The site on the bacterial acetolactate synthase small subunit poses a problem of mixed chemistry. Leucines and valines on a helix and the neighbouring strands lie among glutamates, lysines and exposed backbone groups, so a binder must cover nonpolar surface without leaving buried polar groups unpaired. The binder here is a 119-residue nanobody.

Target sequence: MHNYVIDLLVRNHAGVMSQITGLFSRRNFNLEGIVCGPVGDGKESRMILTVADDSKLEQIVLQLEKLYDVLEVKQSEKHPLTDVFEKL

Starting nanobody sequence: EVQLVESGGGLVQPGRSLTLSCAASGFFHILAHYGWYRQAPGKQRELVAAIRLSGTNYADSVKGRFTISRDNAKNSIYLQMNSLRPEDTALYYCARWNNTKYRPPEHVWGQGTQVTVSS

Structure prediction before any mutation:
């Protein structure tokens, strides 16, 4: 099993995290990890998701890209904060 | 760091076919756009075909003749070029980029492979 790290740049608006997590939950797709925080001047946040390889992922990614507050959706090879969870 | 290496170019007669290949080394980004651009002498580099996930997009001049495909197991992208015409003569580049809403994307480019279509 291979996990993907999904790297989102989003507008730092109320409700954006709920919209994003809602797309996953409505499709019964479990998020294995979530890290989110403001970047730069704080008008944007980076949201890092760890997800399993699942056939539903393509449709969720396409829907994420349609959201006004989602500015960029890309994949990262690995995120340093995931290592923090492995040490807890 | 990804590197893109093209192959399959050559000299071919009009009406014939070629398949271009692009091998990605390093981490293969499944959510990235991959595609083929071409540049003829004295012209600007132009997008020929792009693929992302299951979606494809083609320049009008190649629709119905060219097909882009992706093999994730081989970290490779292909361009099947049918019914080649002299105006398809160009240096063909493989590229990878990510979608963004507020700035031009930053492309990773291969070195290019020459396709020449002449009698």
């Amino acid at each position: 099993m291979h996990n993907y790290v999904i790297d989102l740049l989003v507008r730092n608006h109320a409700g954006v995290m709920s919209q994003i997590t809602g797309l996953f939950s409505r499709r019964n797709f479990n998020l294995e990890g979530i890290v989110c925080g403001p970047v730069g001047d704080g008008k944007e946040s980076r949201m890092i998701l760890t997800v399993a390889d699942d056939s539903k992922l393509e449709q969720i990614v396409l829907q994420l890209e349609k959201l006004y507050d989602v500015l960029e959706v890309k994949q990262s090879e690995k995120h340093p904060l995931t290592d923090v969870f492995e040490k807890l | 760091e990804v590197q893109l290496v093209e192959s399959g170019g050559g000299l071919v007669q009009p009406g014939r076919s070629l398949t271009l290949s692009c091998a990605a080394s390093g981490f293969f980004h499944i959510l990235a756009h991959y595609g083929w651009y071409r540049q003829a002498p004295g012209k600007q580099r132009e997008l020929v075909a792009a693929i992302r996930l299951s979606g494809t997009n083609y320049a009008d001049s190649v629709k119905g003749r060219f097909t882009i495909s992706r093999d994730n197991a081989k970290n490779s992208i292909y361009l099947q070029m049918n019914s080649l015409r002299p105006e398809d003569t160009a240096l063909y580049y493989c590229a990878r980029w990510n979608n963004t809403k507020y700035r031009p994307p930053e492309h990773v480019w291969g070195q290019g492979t020459q396709v020449t279509v002449s009698s």

All structures and effects are computed from a model's assessment of the interface, and none is measured in the laboratory. Numbering is sequential along each chain and follows no antibody scheme.

At the start, the binder's CDR1 loop lies against target Y4, I6, V61, Q75 and E77. CDR2 meets the target helix at E58, L62 and E65, and CDR3 reaches target L9 and the stretch from E65 to E72. Each candidate is made from, and compared with, the parent sequence, meaning the best design so far.

## Candidate 1: R52P

R52P, in CDR2, leaves the modelled interface about as good as before. Proline gives up the salt bridge to target E65, and binder S54 loses its hydrogen bonds to target E58. Among other shifts, binder L31 and L53 gain packing on target L57 and V61, respectively, which may compensate. The replacement is not kept.

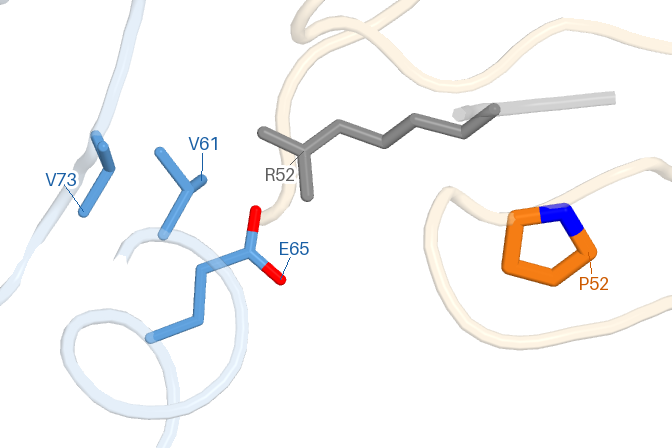
R52P near target V61, E65 and V73, with the old side chain gray, the new one orange and target residues blue. Throughout, dashed lines are the polar contacts of just the one model drawn; a bond that most other predictions lack is treated as absent in the text.

## Candidate 2: N99H and K101L

With N99H and K101L in CDR3, the nanobody is about as likely to bind, by the model. In the parent sequence, N99 only grazes the target, whereas K101 hydrogen-bonds to the backbone of target E65, L67, V70 and L71. A leucine side chain cannot donate hydrogen bonds, but neither new residue is placed reliably, so the result is unexplained. Neither is retained.

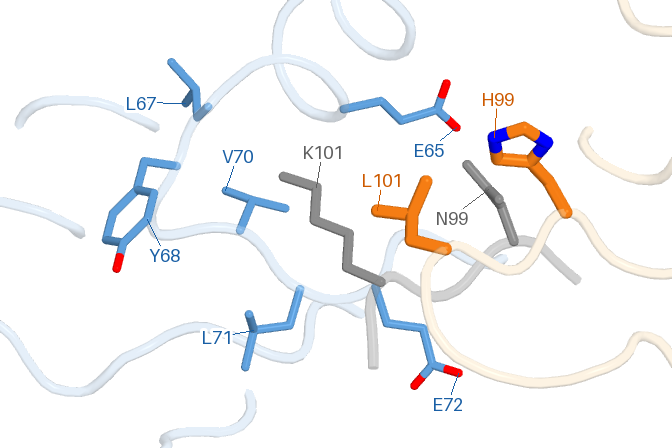
K101L and N99H, with target E65, L67, Y68, V70, L71 and E72.

## Candidate 3: F28Y

F28Y, in CDR1, is expected to make little difference. Either ring merely brushes target Q75, so the added hydroxyl probably has little to engage. Binder L31 loses its contact with target I6 at no evident cost, and the parent sequence stands.

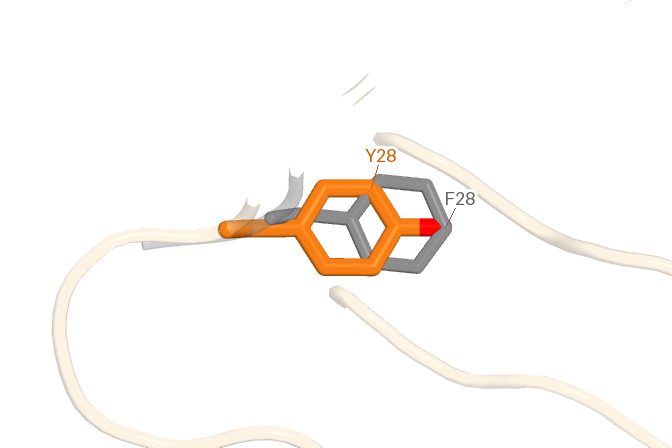
F28Y, with no target residue close enough to draw.

## Candidate 4: P105A

The modelled interface holds level with P105A. Neither proline nor alanine at this CDR3 position keeps a contact with the target, although binder L31 again leaves target I6. Proline stays.

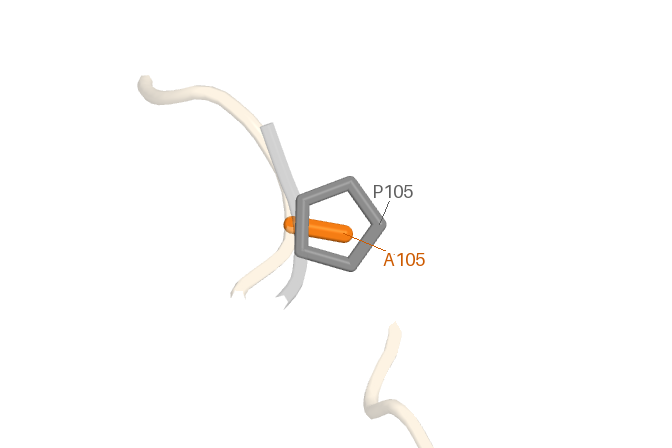
P105A, with no target residue within drawing range.

## Candidate 5: S54Y and R103H

Together, S54Y in CDR2 and R103H in CDR3 are expected to hurt. They remove a serine that hydrogen-bonds to target E58 and an arginine that pairs with target E72. Poorer matching of these acidic groups is plausible, but the new side chains have uncertain positions and their effects cannot be separated. Both are dropped.

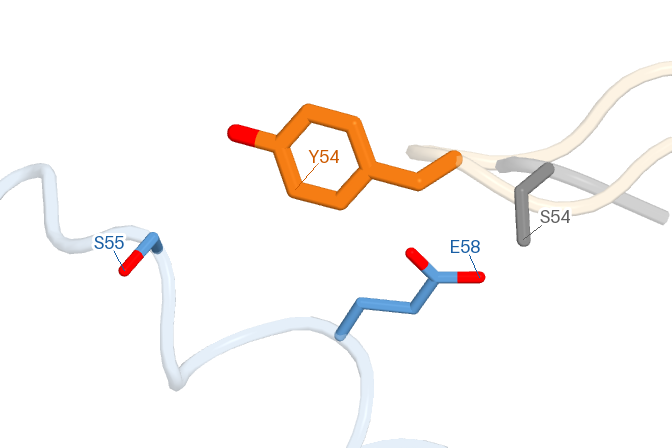
S54Y beside target S55 and E58.

## Candidate 6: T100I

With T100I in CDR3, the modelled interface improves. Threonine only skims target L71 and E72, whereas isoleucine rests against E72, and the adjacent binder K101 gains packing on target L71. The larger nonpolar side chain probably fits the strand more closely, since even glutamate offers methylene groups to lie against. T100I enters the parent sequence.

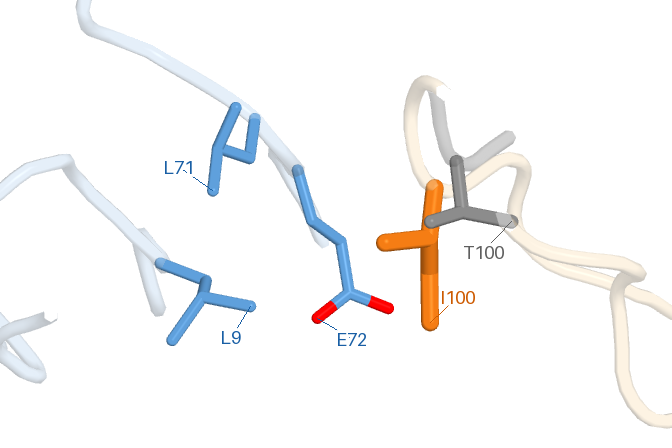
T100I with target L9, L71 and E72.

## Candidate 7: R52K

R52K makes the nanobody less likely to bind, by the model. The shorter lysine keeps the charge but loses the salt bridge to target E65, and binder S54 releases target E58, while binder L53 gains contact with target V61. Proline incurs these losses without penalty, so they do not fully explain the decline. Arginine remains.

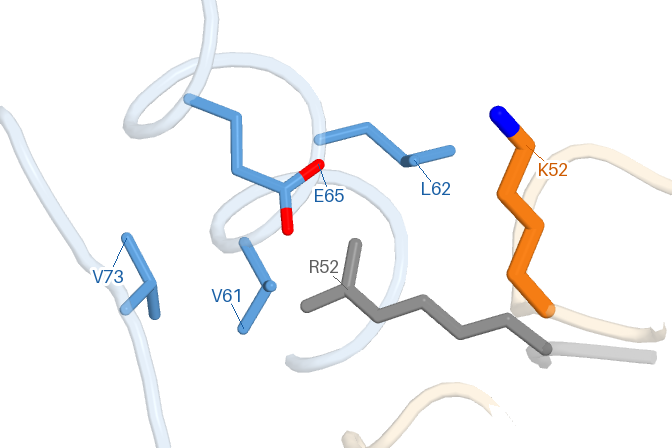
R52K with target V61, L62, E65 and V73.

## Candidate 8: F28W and L53F

The pairing of F28W in CDR1 with L53F in CDR2 is expected to help. Tryptophan, like phenylalanine, hardly reaches target Q75. F53 keeps the leucine's contacts with target E58 and L62 and adds V61, although binder S54 loses one hydrogen bond to E58. Broader coverage of the helix by the ring is a plausible cause, but neither replacement is tested alone. Both are carried forward.

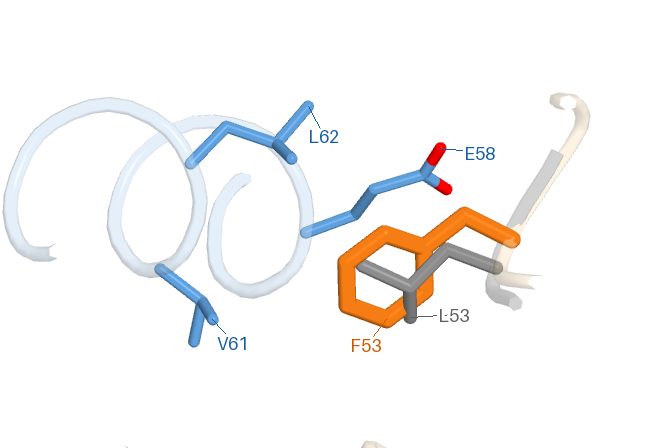
L53F against target E58, V61 and L62.

## Candidate 9: R103H

The modelled interface deteriorates with R103H alone. In the current parent sequence, R103 forms its salt bridge with target E44, and histidine makes no lasting contact in its place. Being shorter and mostly uncharged at neutral pH, histidine is probably a poor partner for this carboxylate. The replacement is discarded.

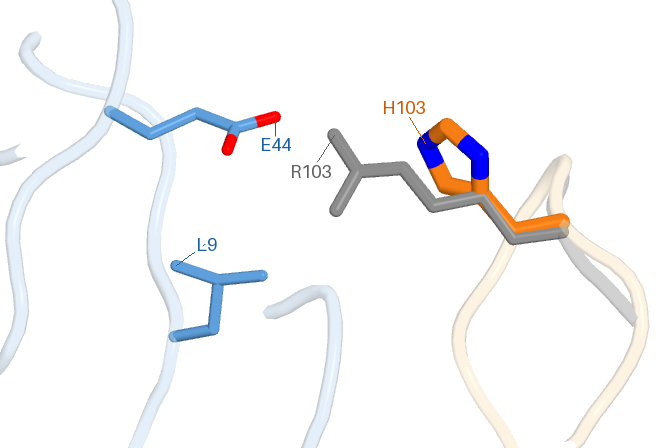
R103H near target L9 and E44.

## Candidate 10: W28F and R103S

Combining W28F with R103S leaves the nanobody less likely to bind, by the model. Position 28 stays at the fringe of target Q75, while serine forfeits the salt bridge to target E44. Binder S54 regains its hydrogen bond to target E58. The lost charge pair is the likelier cause, given candidate 9, though the smaller ring may contribute. The parent sequence is unchanged.

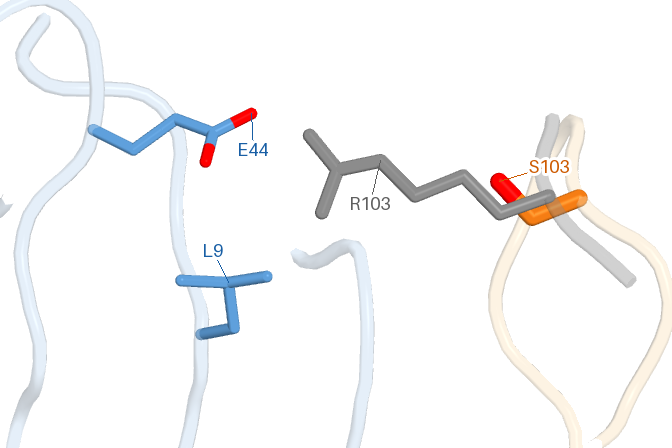
R103S near target L9 and E44.

## Candidate 11: R52K and N99K

R52K and N99K are jointly expected to hurt. This time K52 preserves the salt bridge to target E65, and K99, like asparagine, makes only glancing contact with target L71 and E72. The contacts do not account for the result, although it agrees with that of R52K alone. Neither lysine is adopted.

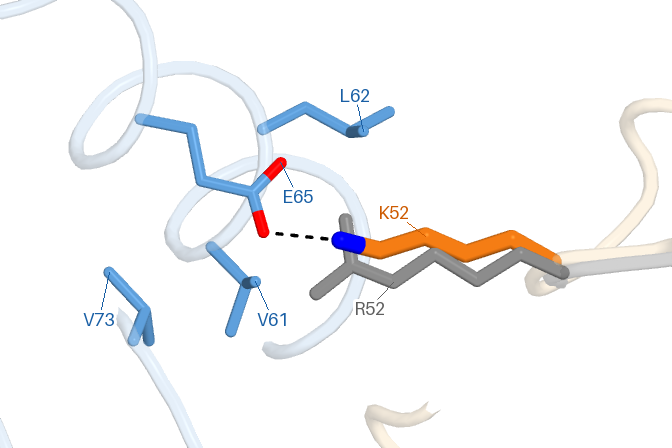
R52K beside target V61, L62, E65 and V73.

## Candidate 12: R52Q

Under R52Q, the modelled interface deteriorates. The salt bridge to target E65 becomes a hydrogen bond from a neutral amide, while binder S54 recovers a hydrogen bond to target E58. Arginine's long, flat-ended side chain may suit this spot better than other flexible polar ones, but the proline result argues against a strict need for the bridge. R52 is kept.

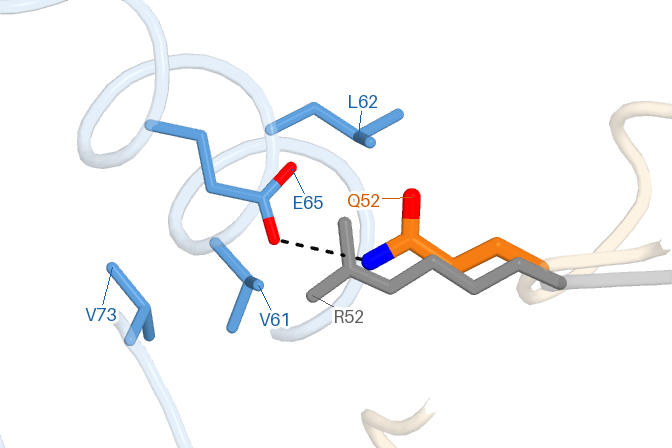
R52Q with target V61, L62, E65 and V73.

## Candidate 13: H29D

H29D, in CDR1, makes the nanobody more likely to bind, by the model. Aspartate preserves the hydrogen bond to the backbone of target Q75 and also packs against that residue, and binder S54 regains its second hydrogen bond to target E58. The smaller side chain may let the loop settle closer. Its charge might also suit nearby target K74, though no salt bridge appears. H29D joins the parent sequence.

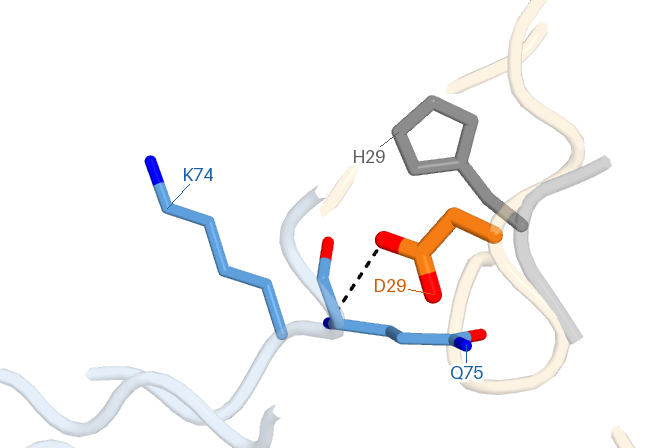
H29D beside target K74 and Q75.

## Candidate 14: F53K

The modelled interface deteriorates sharply with F53K. Phenylalanine covers target E58, V61 and L62, and lysine holds on to none of them, despite the glutamates nearby. CDR1 also shifts, with binder F27 and D29 exchanging packing around target Q75 for K74. A charged amine is probably ill suited to this nonpolar patch of helix, and F53 stays.

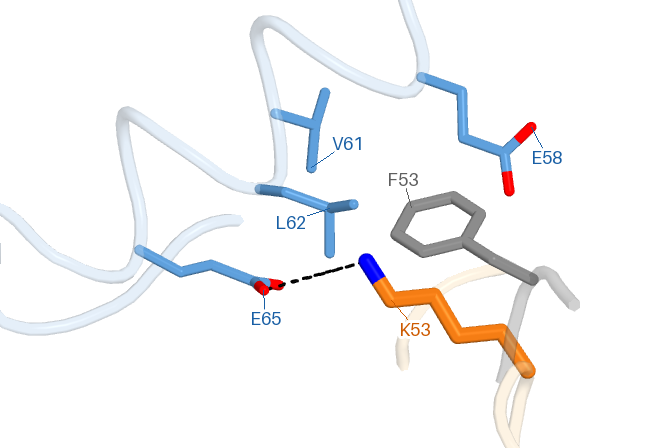
F53K with target E58, V61, L62 and E65.

## Candidate 15: N98W

N98W, in CDR3, is expected to hurt. Asparagine and tryptophan both lie against target K74, so the contacts offer no clear reason. The bulky indole reaches no additional partner and may be harder for the loop to accommodate. It is not taken up.

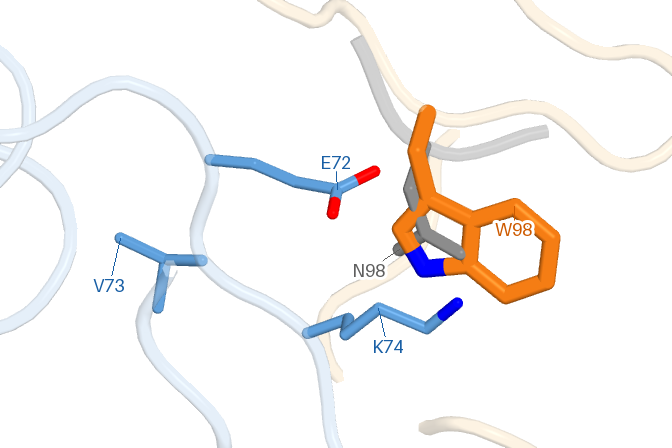
N98W near target E72, V73 and K74.

## Candidate 16: S54R

With S54R, the nanobody is about as likely to bind as the parent sequence, by the model. Both hydrogen bonds to target E58 disappear, and arginine finds no stable partner despite its complementary charge. This suggests that those bonds contribute little. Serine is retained.

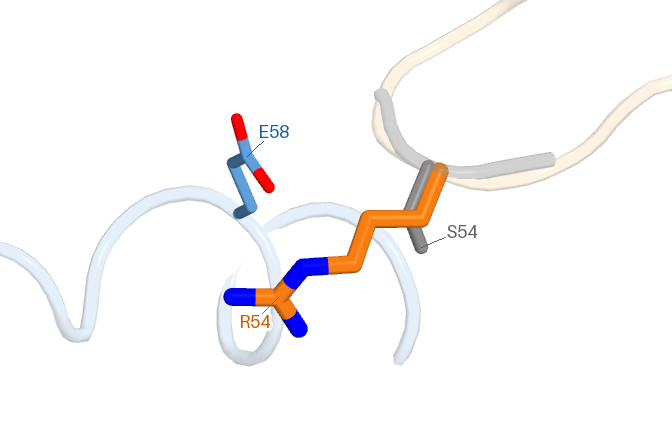
S54R beside target E58.

## The resulting design

Candidate 13 is the best design overall. It carries F28W, H29D, L53F and T100I, has a confidently predicted interface and is, by the model, far more likely to bind than the starting nanobody.

Final sequence: EVQLVESGGGLVQPGRSLTLSCAASGFWDILAHYGWYRQAPGKQRELVAAIRFSGTNYADSVKGRFTISRDNAKNSIYLQMNSLRPEDTALYYCARWNNIKYRPPEHVWGQGTQVTVSS

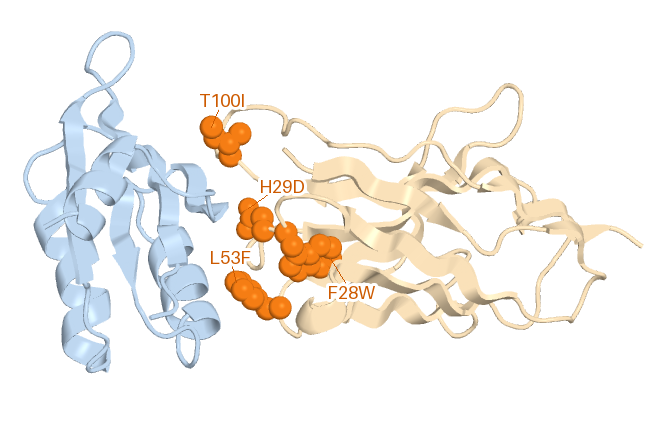
The whole final complex, with the target pale blue, the binder pale orange and side chains that differ from the start as orange spheres.

The predictions favor a binder that covers the target's nonpolar patches and meets the surrounding glutamates with long, positive side chains. Binder position 53 calls for a hydrophobic residue over target V61 and L62, with phenylalanine faring best, in combination with W28. Position 100 prefers isoleucine to threonine against target L9 and E72, and position 29 prefers aspartate to histidine at target Q75. Arginine is favored at 103, opposite target E44, and outperforms lysine and glutamine at 52, opposite target E65.

Binder F27, I30, L31 and Y102 supply further packing but are never varied. K101 makes several bonds to the target backbone, although its one test does not show them to be essential. Alanine at 105 and arginine at 54 appear tolerated. The changes to avoid, according to the predictions, are tryptophan at 98, short neutral residues at 103, lysine or glutamine at 52 and, above all, lysine in place of the hydrophobic side chain at 53.